Researcher: The target is a bacterial CULT domain-containing protein: MVYRIEVAGAHRHTFANPHGLVFQIGCFSEATGCRGTGPASDDFTWFSGYEWQVGVCARCGIHLGWRFISHRTSFFGLIVDRLRDTSLHPSQQP

The starting antibody Fv, numbered sequentially along each chain, is: VH: QVQLKESGPGILQPSQTLSLTCSFSGFSLTYIDFGASWIRQPSGKGLEWLAHILYNDKKGYNPSLKSRLKISKDTSNNQVFLKITSVDTADTATYYCVQWESLYWGQGTSVTVSS VL: DIVLTQSPGSLAVSLGQRATISCRASESLLRRGFIMMHWYQQKPGQPPKLLIYRVSKRKSGIPDRFSGSGSRTDFTLTINPVEADDVATYYCQQPNEDSETFGAGTKLEIK

Folding the sequences together gives this model.
Amino acid sequence: MVYRIEVAGAHRHTFANPHGLVFQIGCFSEATGCRGTGPASDDFTWFSGYEWQVGVCARCGIHLGWRFISHRTSFFGLIVDRLRDTSLHPSQQP
Amino acid sequence: QVQLKESGPGILQPSQTLSLTCSFSGFSLTYIDFGASWIRQPSGKGLEWLAHILYNDKKGYNPSLKSRLKISKDTSNNQVFLKITSVDTADTATYYCVQWESLYWGQGTSVTVSS
Amino acid sequence: DIVLTQSPGSLAVSLGQRATISCRASESLLRRGFIMMHWYQQKPGQPPKLLIYRVSKRKSGIPDRFSGSGSRTDFTLTINPVEADDVATYYCQQPNEDSETFGAGTKLEIK
Repeated sequence: MVYRIEVAGAHRHTFANPHGLVFQIGCFSEATGCRGTGPASDDFTWFSGYEWQVGVCARCGIHLGWRFISHRTSFFGLIVDRLRDTSLHPSQQP
Repeated sequence: QVQLKESGPGILQPSQTLSLTCSFSGFSLTYIDFGASWIRQPSGKGLEWLAHILYNDKKGYNPSLKSRLKISKDTSNNQVFLKITSVDTADTATYYCVQWESLYWGQGTSVTVSS
Repeated sequence: DIVLTQSPGSLAVSLGQRATISCRASESLLRRGFIMMHWYQQKPGQPPKLLIYRVSKRKSGIPDRFSGSGSRTDFTLTINPVEADDVATYYCQQPNEDSETFGAGTKLEIK
């Protein structure tokens, strides 16, 4: 079960990592079947005020995106193309 | 925390093959944003990119050295490898691996090619 | 192949003055809406230390006297004011998925 949200004015964002790999992500307040793993970091964060950690499929460990964490809340930024490779709940778009 | 460590032979002789290993901890080589580069620096000289490899095994090589370079990875052991064939004294340098996502550099491994 | 031409090769600056280091790319570095140009500081016996990424963004922990600017082919690292701790060699870098390039370096000294 995923719930779409807007963060920094949009649900969908295009970002680059420090080496220029480009990702399209969607923002979700909840994403059943996803979990954050490893340490959180604020290095190169795409969302001001949030640390990030790797987000993986809870069942198979496939990299889906990142979990973003602030002192108030958290959300998942999930790579749009990777959502087709997971067993996410039917409410997920597209 | 992500950690990188280079290892290599230290000293070898001309015509031998230089084998280098970069070992990662705290990160999976299966992550879609994984990339690693090998970069070298002779003492007192500049930085020279050698090769890189991505999670899906896509590779890039420095064109001037391409015929002597082979990059590979072992996903299950979190290691990236570089081989440089037919070394000579010009290959004497400190060799670094660099993770793409974090731009974190290892401490480097010194390699000396001497007769 | 993208060539990065760094100038000057060496620079002597008095404490408190401004140092300006140039990096010129042989072609535009704009790729898919992003420009990847990084600046590193390197002191003897150490790996390079990231100062500025994506042209103008300071890495966490880097003092604001370091700044970067530029566009497409012409890039500048500025150190103002120069302090004694800034004695080092500075490199520009362009990464991309086909190849990666470094400038030849600029050695900064205090006169």

All structures and binding outcomes here are computed predictions, not laboratory measurements.

The first round combines light F34->R and light M36->E. What happens?

Modeller: The pair is predicted to be very harmful, so the starting design remains the incumbent. In CDR-L1, light F34 lies against target T14, F15, A16 and V22, and light M36 against target G20. The variant cannot be placed reliably. Charges probably suit this largely uncharged patch poorly, though neither change can be blamed alone.

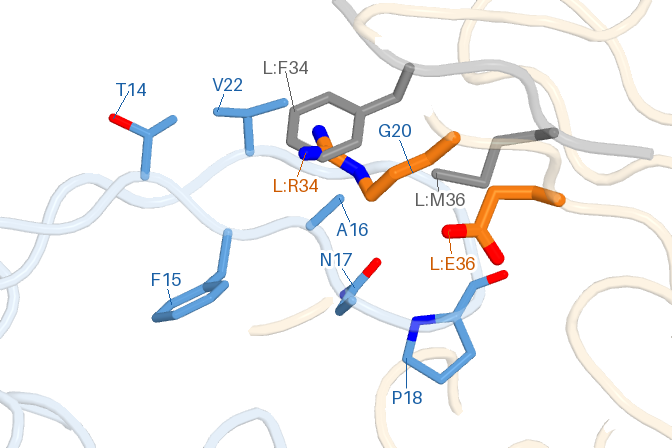
Light F34->R and M36->E near target T14, F15, A16, G20 and V22, with old side chains gray, new ones orange and target residues blue. Dashes in these pictures mark polar contacts in a single prediction; the text goes by what most predictions agree on, which may be fewer bonds.

Researcher: What about heavy F27->Y?

Modeller: Predicted affinity is higher, and this becomes the incumbent. The CDR-H1 phenylalanine has no consistent partner, whereas tyrosine rests against target V54. The added hydroxyl may shift the ring toward this nonpolar side chain.

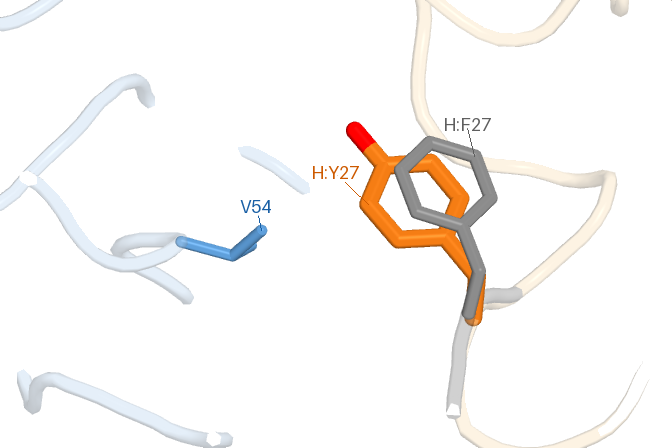
Heavy F27->Y beside target V54.

Researcher: And heavy Y31->M with heavy E101->G?

Modeller: Predicted binding is weaker, so neither is kept. Heavy Y31 in CDR-H1 covers target V54, V56 and H63. Methionine misses V56, and heavy Y27 also loses target V54. Heavy position 101 in CDR-H3 only grazes the target either way. A broad ring may fit this surface better, but glycine could also matter by loosening its loop.

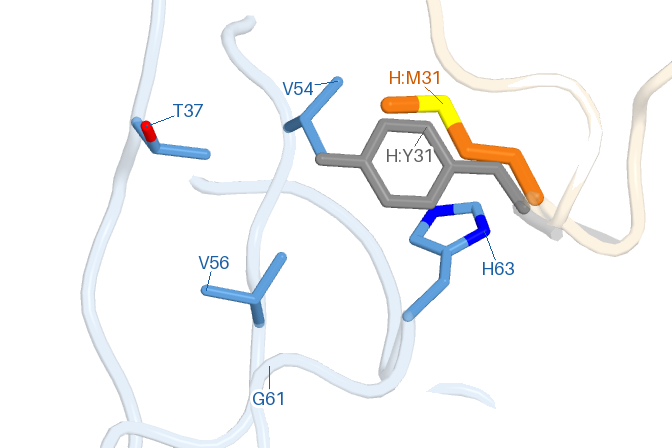
Heavy Y31->M near target V54, V56 and H63.

Researcher: How does light F34->T fare?

Modeller: It is predicted to be harmful and is dropped. Threonine keeps no lasting contact with target T14, F15, A16 or V22. It seems too small to span these strand residues as phenylalanine does.

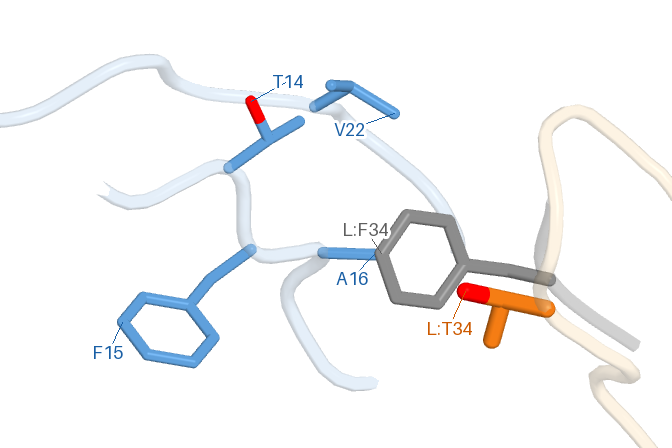
Light F34->T with target T14, F15, A16 and V22.

Researcher: What does heavy I32->N do?

Modeller: Predicted affinity is much lower, and the incumbent stands. This CDR-H1 isoleucine nestles against target F23, I79 and R82, while its backbone hydrogen-bonds to target H63. With asparagine, no dependable bound arrangement emerges. The side chains are similar in size, so lost hydrophobic packing is a likely cause.

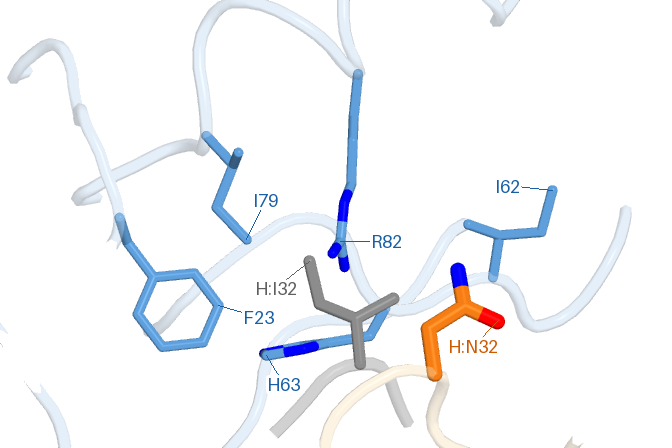
Heavy I32->N among target F23, H63, I79 and R82.

Researcher: And heavy S102->R?

Modeller: Predicted binding is much stronger, making this the incumbent. The CDR-H3 serine only brushes target F44. Arginine hydrogen-bonds to target S41 and the backbone of target P39, and lies against target W52. Its length and flat, hydrogen-donating tip plausibly let it engage both the loop and the aromatic ring.

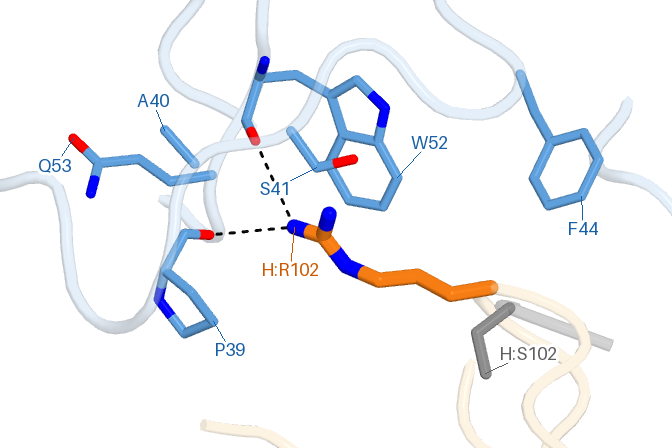
Heavy S102->R near target P39, S41, F44 and W52.

Researcher: What follows from heavy R102->A?

Modeller: Predicted affinity is far lower, so arginine stays. Alanine touches target F44 but gives up the hydrogen bonds and target W52, while light M36 loses contact with target P18. This supports the idea that arginine's reach matters.

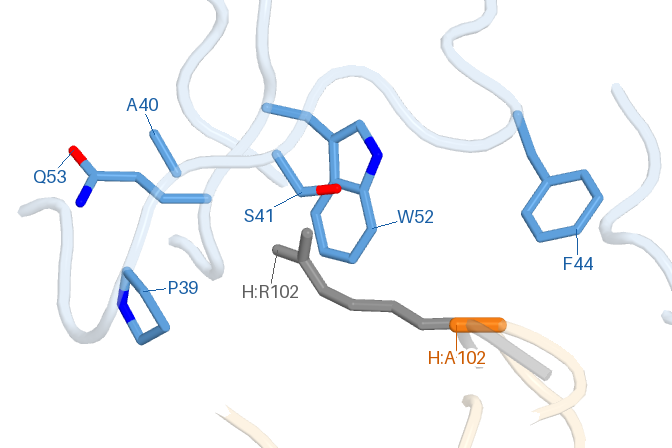
Heavy R102->A near target P39, S41, F44 and W52.

Researcher: How about heavy L103->E?

Modeller: That is predicted to be very harmful and is discarded. The CDR-H3 leucine sits against target P18 and F44, whereas glutamate retains only F44. A carboxylate is probably costly to shield from water beside these nonpolar rings.

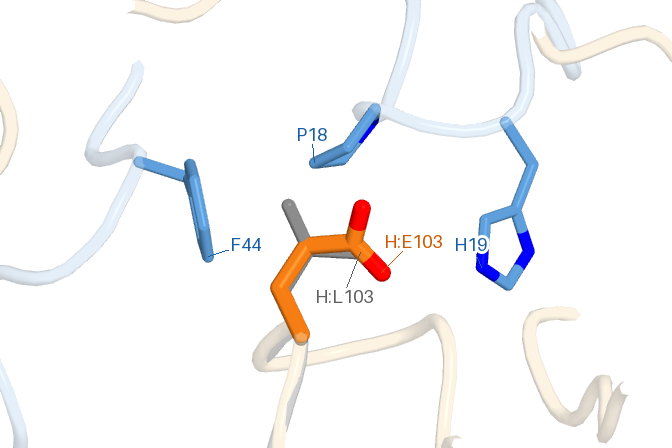
Heavy L103->E with target P18, H19 and F44.

Researcher: This round pairs heavy Y31->G with heavy Y104->H. What is the result?

Modeller: Predicted binding is much weaker, and the incumbent holds. Glycine loses target V54 and V56 and scarcely reaches H63, and heavy Y27 again parts from target V54. Heavy position 104, at the end of CDR-H3, loses only a faint contact with target D43. The missing heavy Y31 ring is the likelier cause, although the pairing prevents a firm assignment.

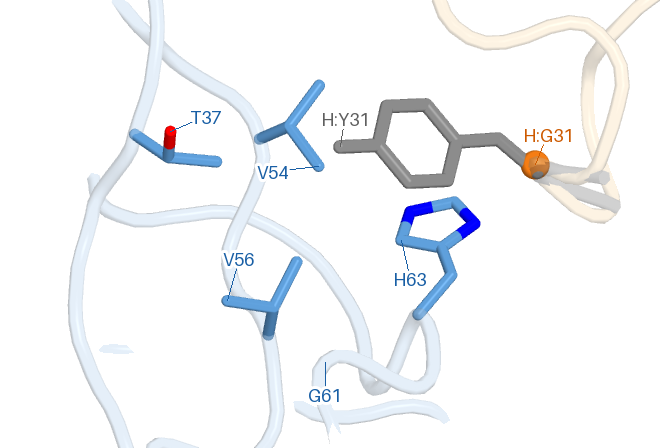
Heavy Y31->G near target V54, V56 and H63.

Researcher: And light K59->R?

Modeller: It is predicted to be harmless but offers no clear gain, so lysine stays. Both residues form a salt bridge from CDR-L2 to target D43. Arginine gives up contact with target F44, suggesting that the shared positive charge matters more than that packing.

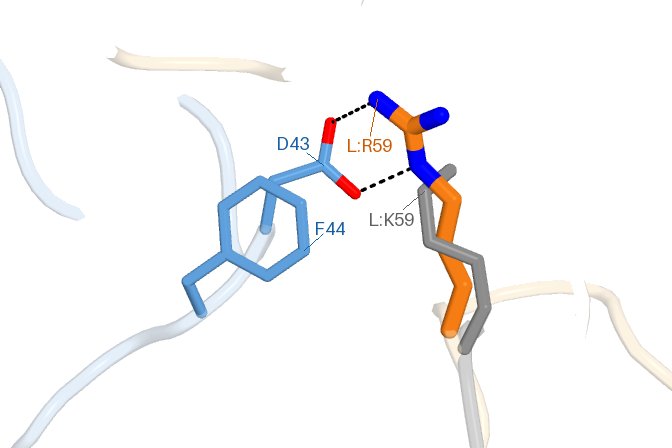
Light K59->R beside target D43 and F44.

Researcher: What happens with light R32->M?

Modeller: Predicted affinity is much lower, so the change is rejected. Both side chains at this CDR-L1 position lean on target V22. Methionine removes a positive charge, but the contacts do not explain the drop.

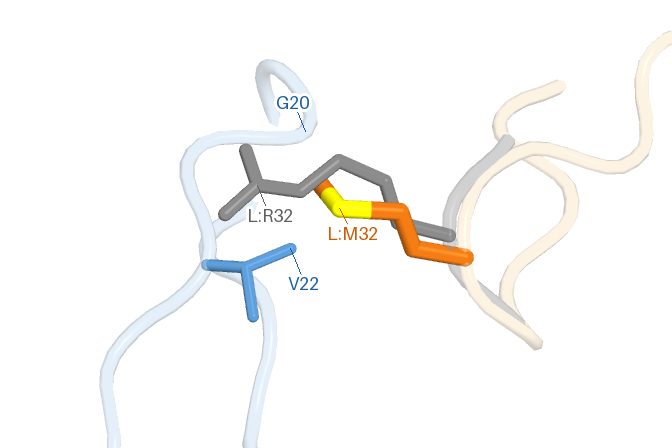
Light R32->M beside target G20 and V22.

Researcher: How does heavy R102->L compare?

Modeller: Predicted binding is far weaker, and arginine is retained. Leucine meets target F44 and W52, but its side chain cannot hydrogen-bond to target P39 or S41. Light M36 also loses target P18. Together with serine and alanine, this suggests the position needs both length and hydrogen-bond donors, with nonpolar contact a poor substitute.

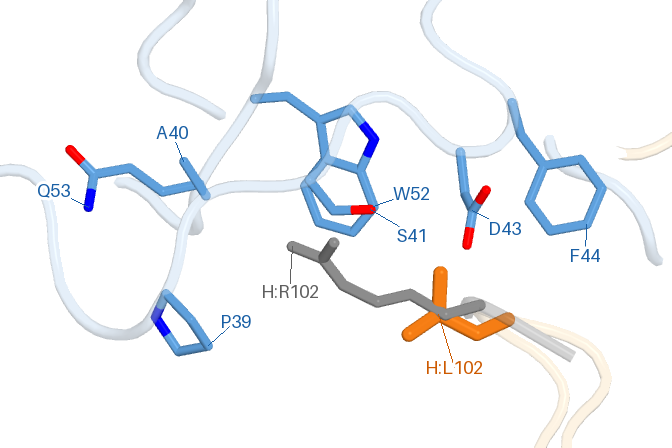
Heavy R102->L near target P39, S41, F44 and W52.

Researcher: And heavy L103->H?

Modeller: The change is predicted to be very harmful, leaving the incumbent in place. Like glutamate, histidine keeps target F44 but loses target P18, and here light M36 loses that proline too. Both results point to a preference for a nonpolar side chain shaped to meet both rings.

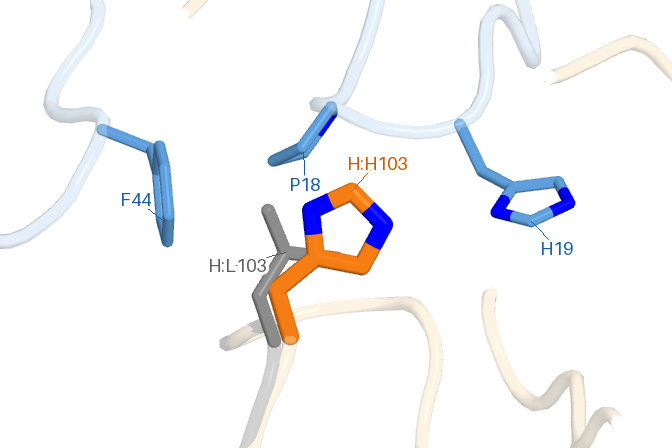
Heavy L103->H with target P18, H19 and F44.

Researcher: What about light R32->S?

Modeller: Predicted affinity is far lower, so arginine remains. Serine hardly reaches target V22. Yet methionine keeps that contact and also fares badly, so arginine's charge or hydrogen bonding may matter. It bonds to the backbone of target G20 in the starting design, though that bond is not evident in the incumbent.

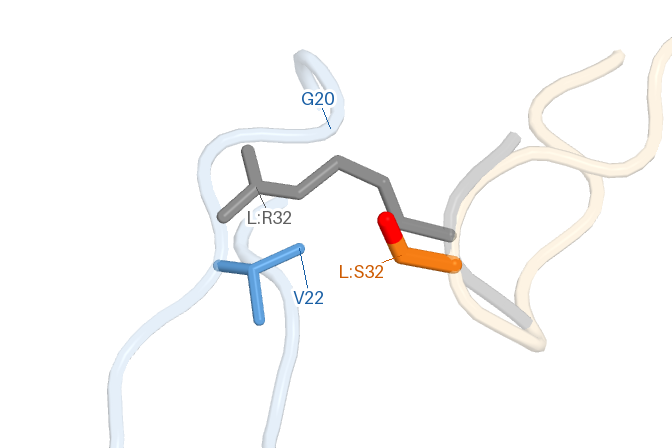
Light R32->S beside target G20 and V22.

Researcher: What comes of heavy G26->L with heavy Y104->R?

Modeller: The pair is predicted to be helpful, and both join the incumbent. Heavy position 26 in CDR-H1 only skims target P39 before and after. Heavy R104 has no regular partner, where tyrosine just reaches target D43. These contacts do not account for the gain, and neither change can be credited separately.

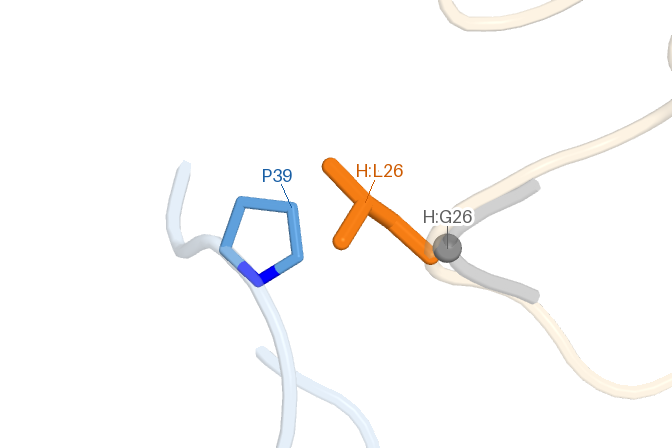
Heavy G26->L beside target P39.

Researcher: And heavy E101->G with light K59->L?

Modeller: Predicted binding is weaker, so both are dropped. In the incumbent, heavy E101 now rests against target W52, whereas glycine makes only glancing contact with target N17, P18 and F44. Light L59 still touches target D43 and F44 but cannot form the salt bridge. The backbone of light P95 also loses its hydrogen bond to target H19. Any of these losses could contribute.

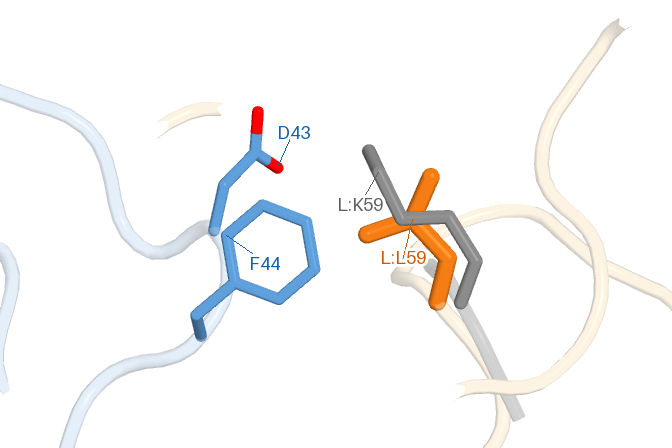
Light K59->L beside target D43 and F44.

Researcher: Which design is best overall?

Modeller: It carries heavy G26->L, F27->Y, S102->R and Y104->R, with the light chain unchanged. Its predicted binding is much stronger than the starting design's, and its interface is modelled with confidence.

Its sequence is: VH: QVQLKESGPGILQPSQTLSLTCSFSLYSLTYIDFGASWIRQPSGKGLEWLAHILYNDKKGYNPSLKSRLKISKDTSNNQVFLKITSVDTADTATYYCVQWERLRWGQGTSVTVSS VL: DIVLTQSPGSLAVSLGQRATISCRASESLLRRGFIMMHWYQQKPGQPPKLLIYRVSKRKSGIPDRFSGSGSRTDFTLTINPVEADDVATYYCQQPNEDSETFGAGTKLEIK

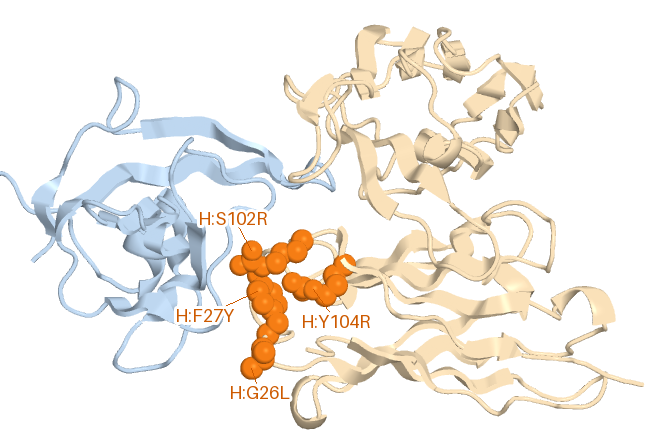
The whole final complex, with the target pale blue, the binder pale orange and side chains that differ from the start as orange spheres.

Researcher: What does this target want from a binder?

Modeller: The predictions favor arginine at heavy 102, reaching target P39, S41 and W52. They favor aromatic rings over the target's strands: heavy Y27 on V54, light F34 across T14, F15, A16 and V22, and probably heavy Y31 on V54, V56 and H63. Branched nonpolar side chains suit heavy 32, against target F23 and I79, and heavy 103, against target P18 and F44.

They also favor arginine at light 32, for unclear reasons, and accept either lysine or arginine at light 59 opposite target D43. Heavy L26 and R104 are supported only as a pair.

The predictions argue against shrinking the aromatic residues, putting polar or charged groups at the nonpolar contacts, and trading heavy R102 or light R32 for a short or nonpolar side chain, even one that still touches the target.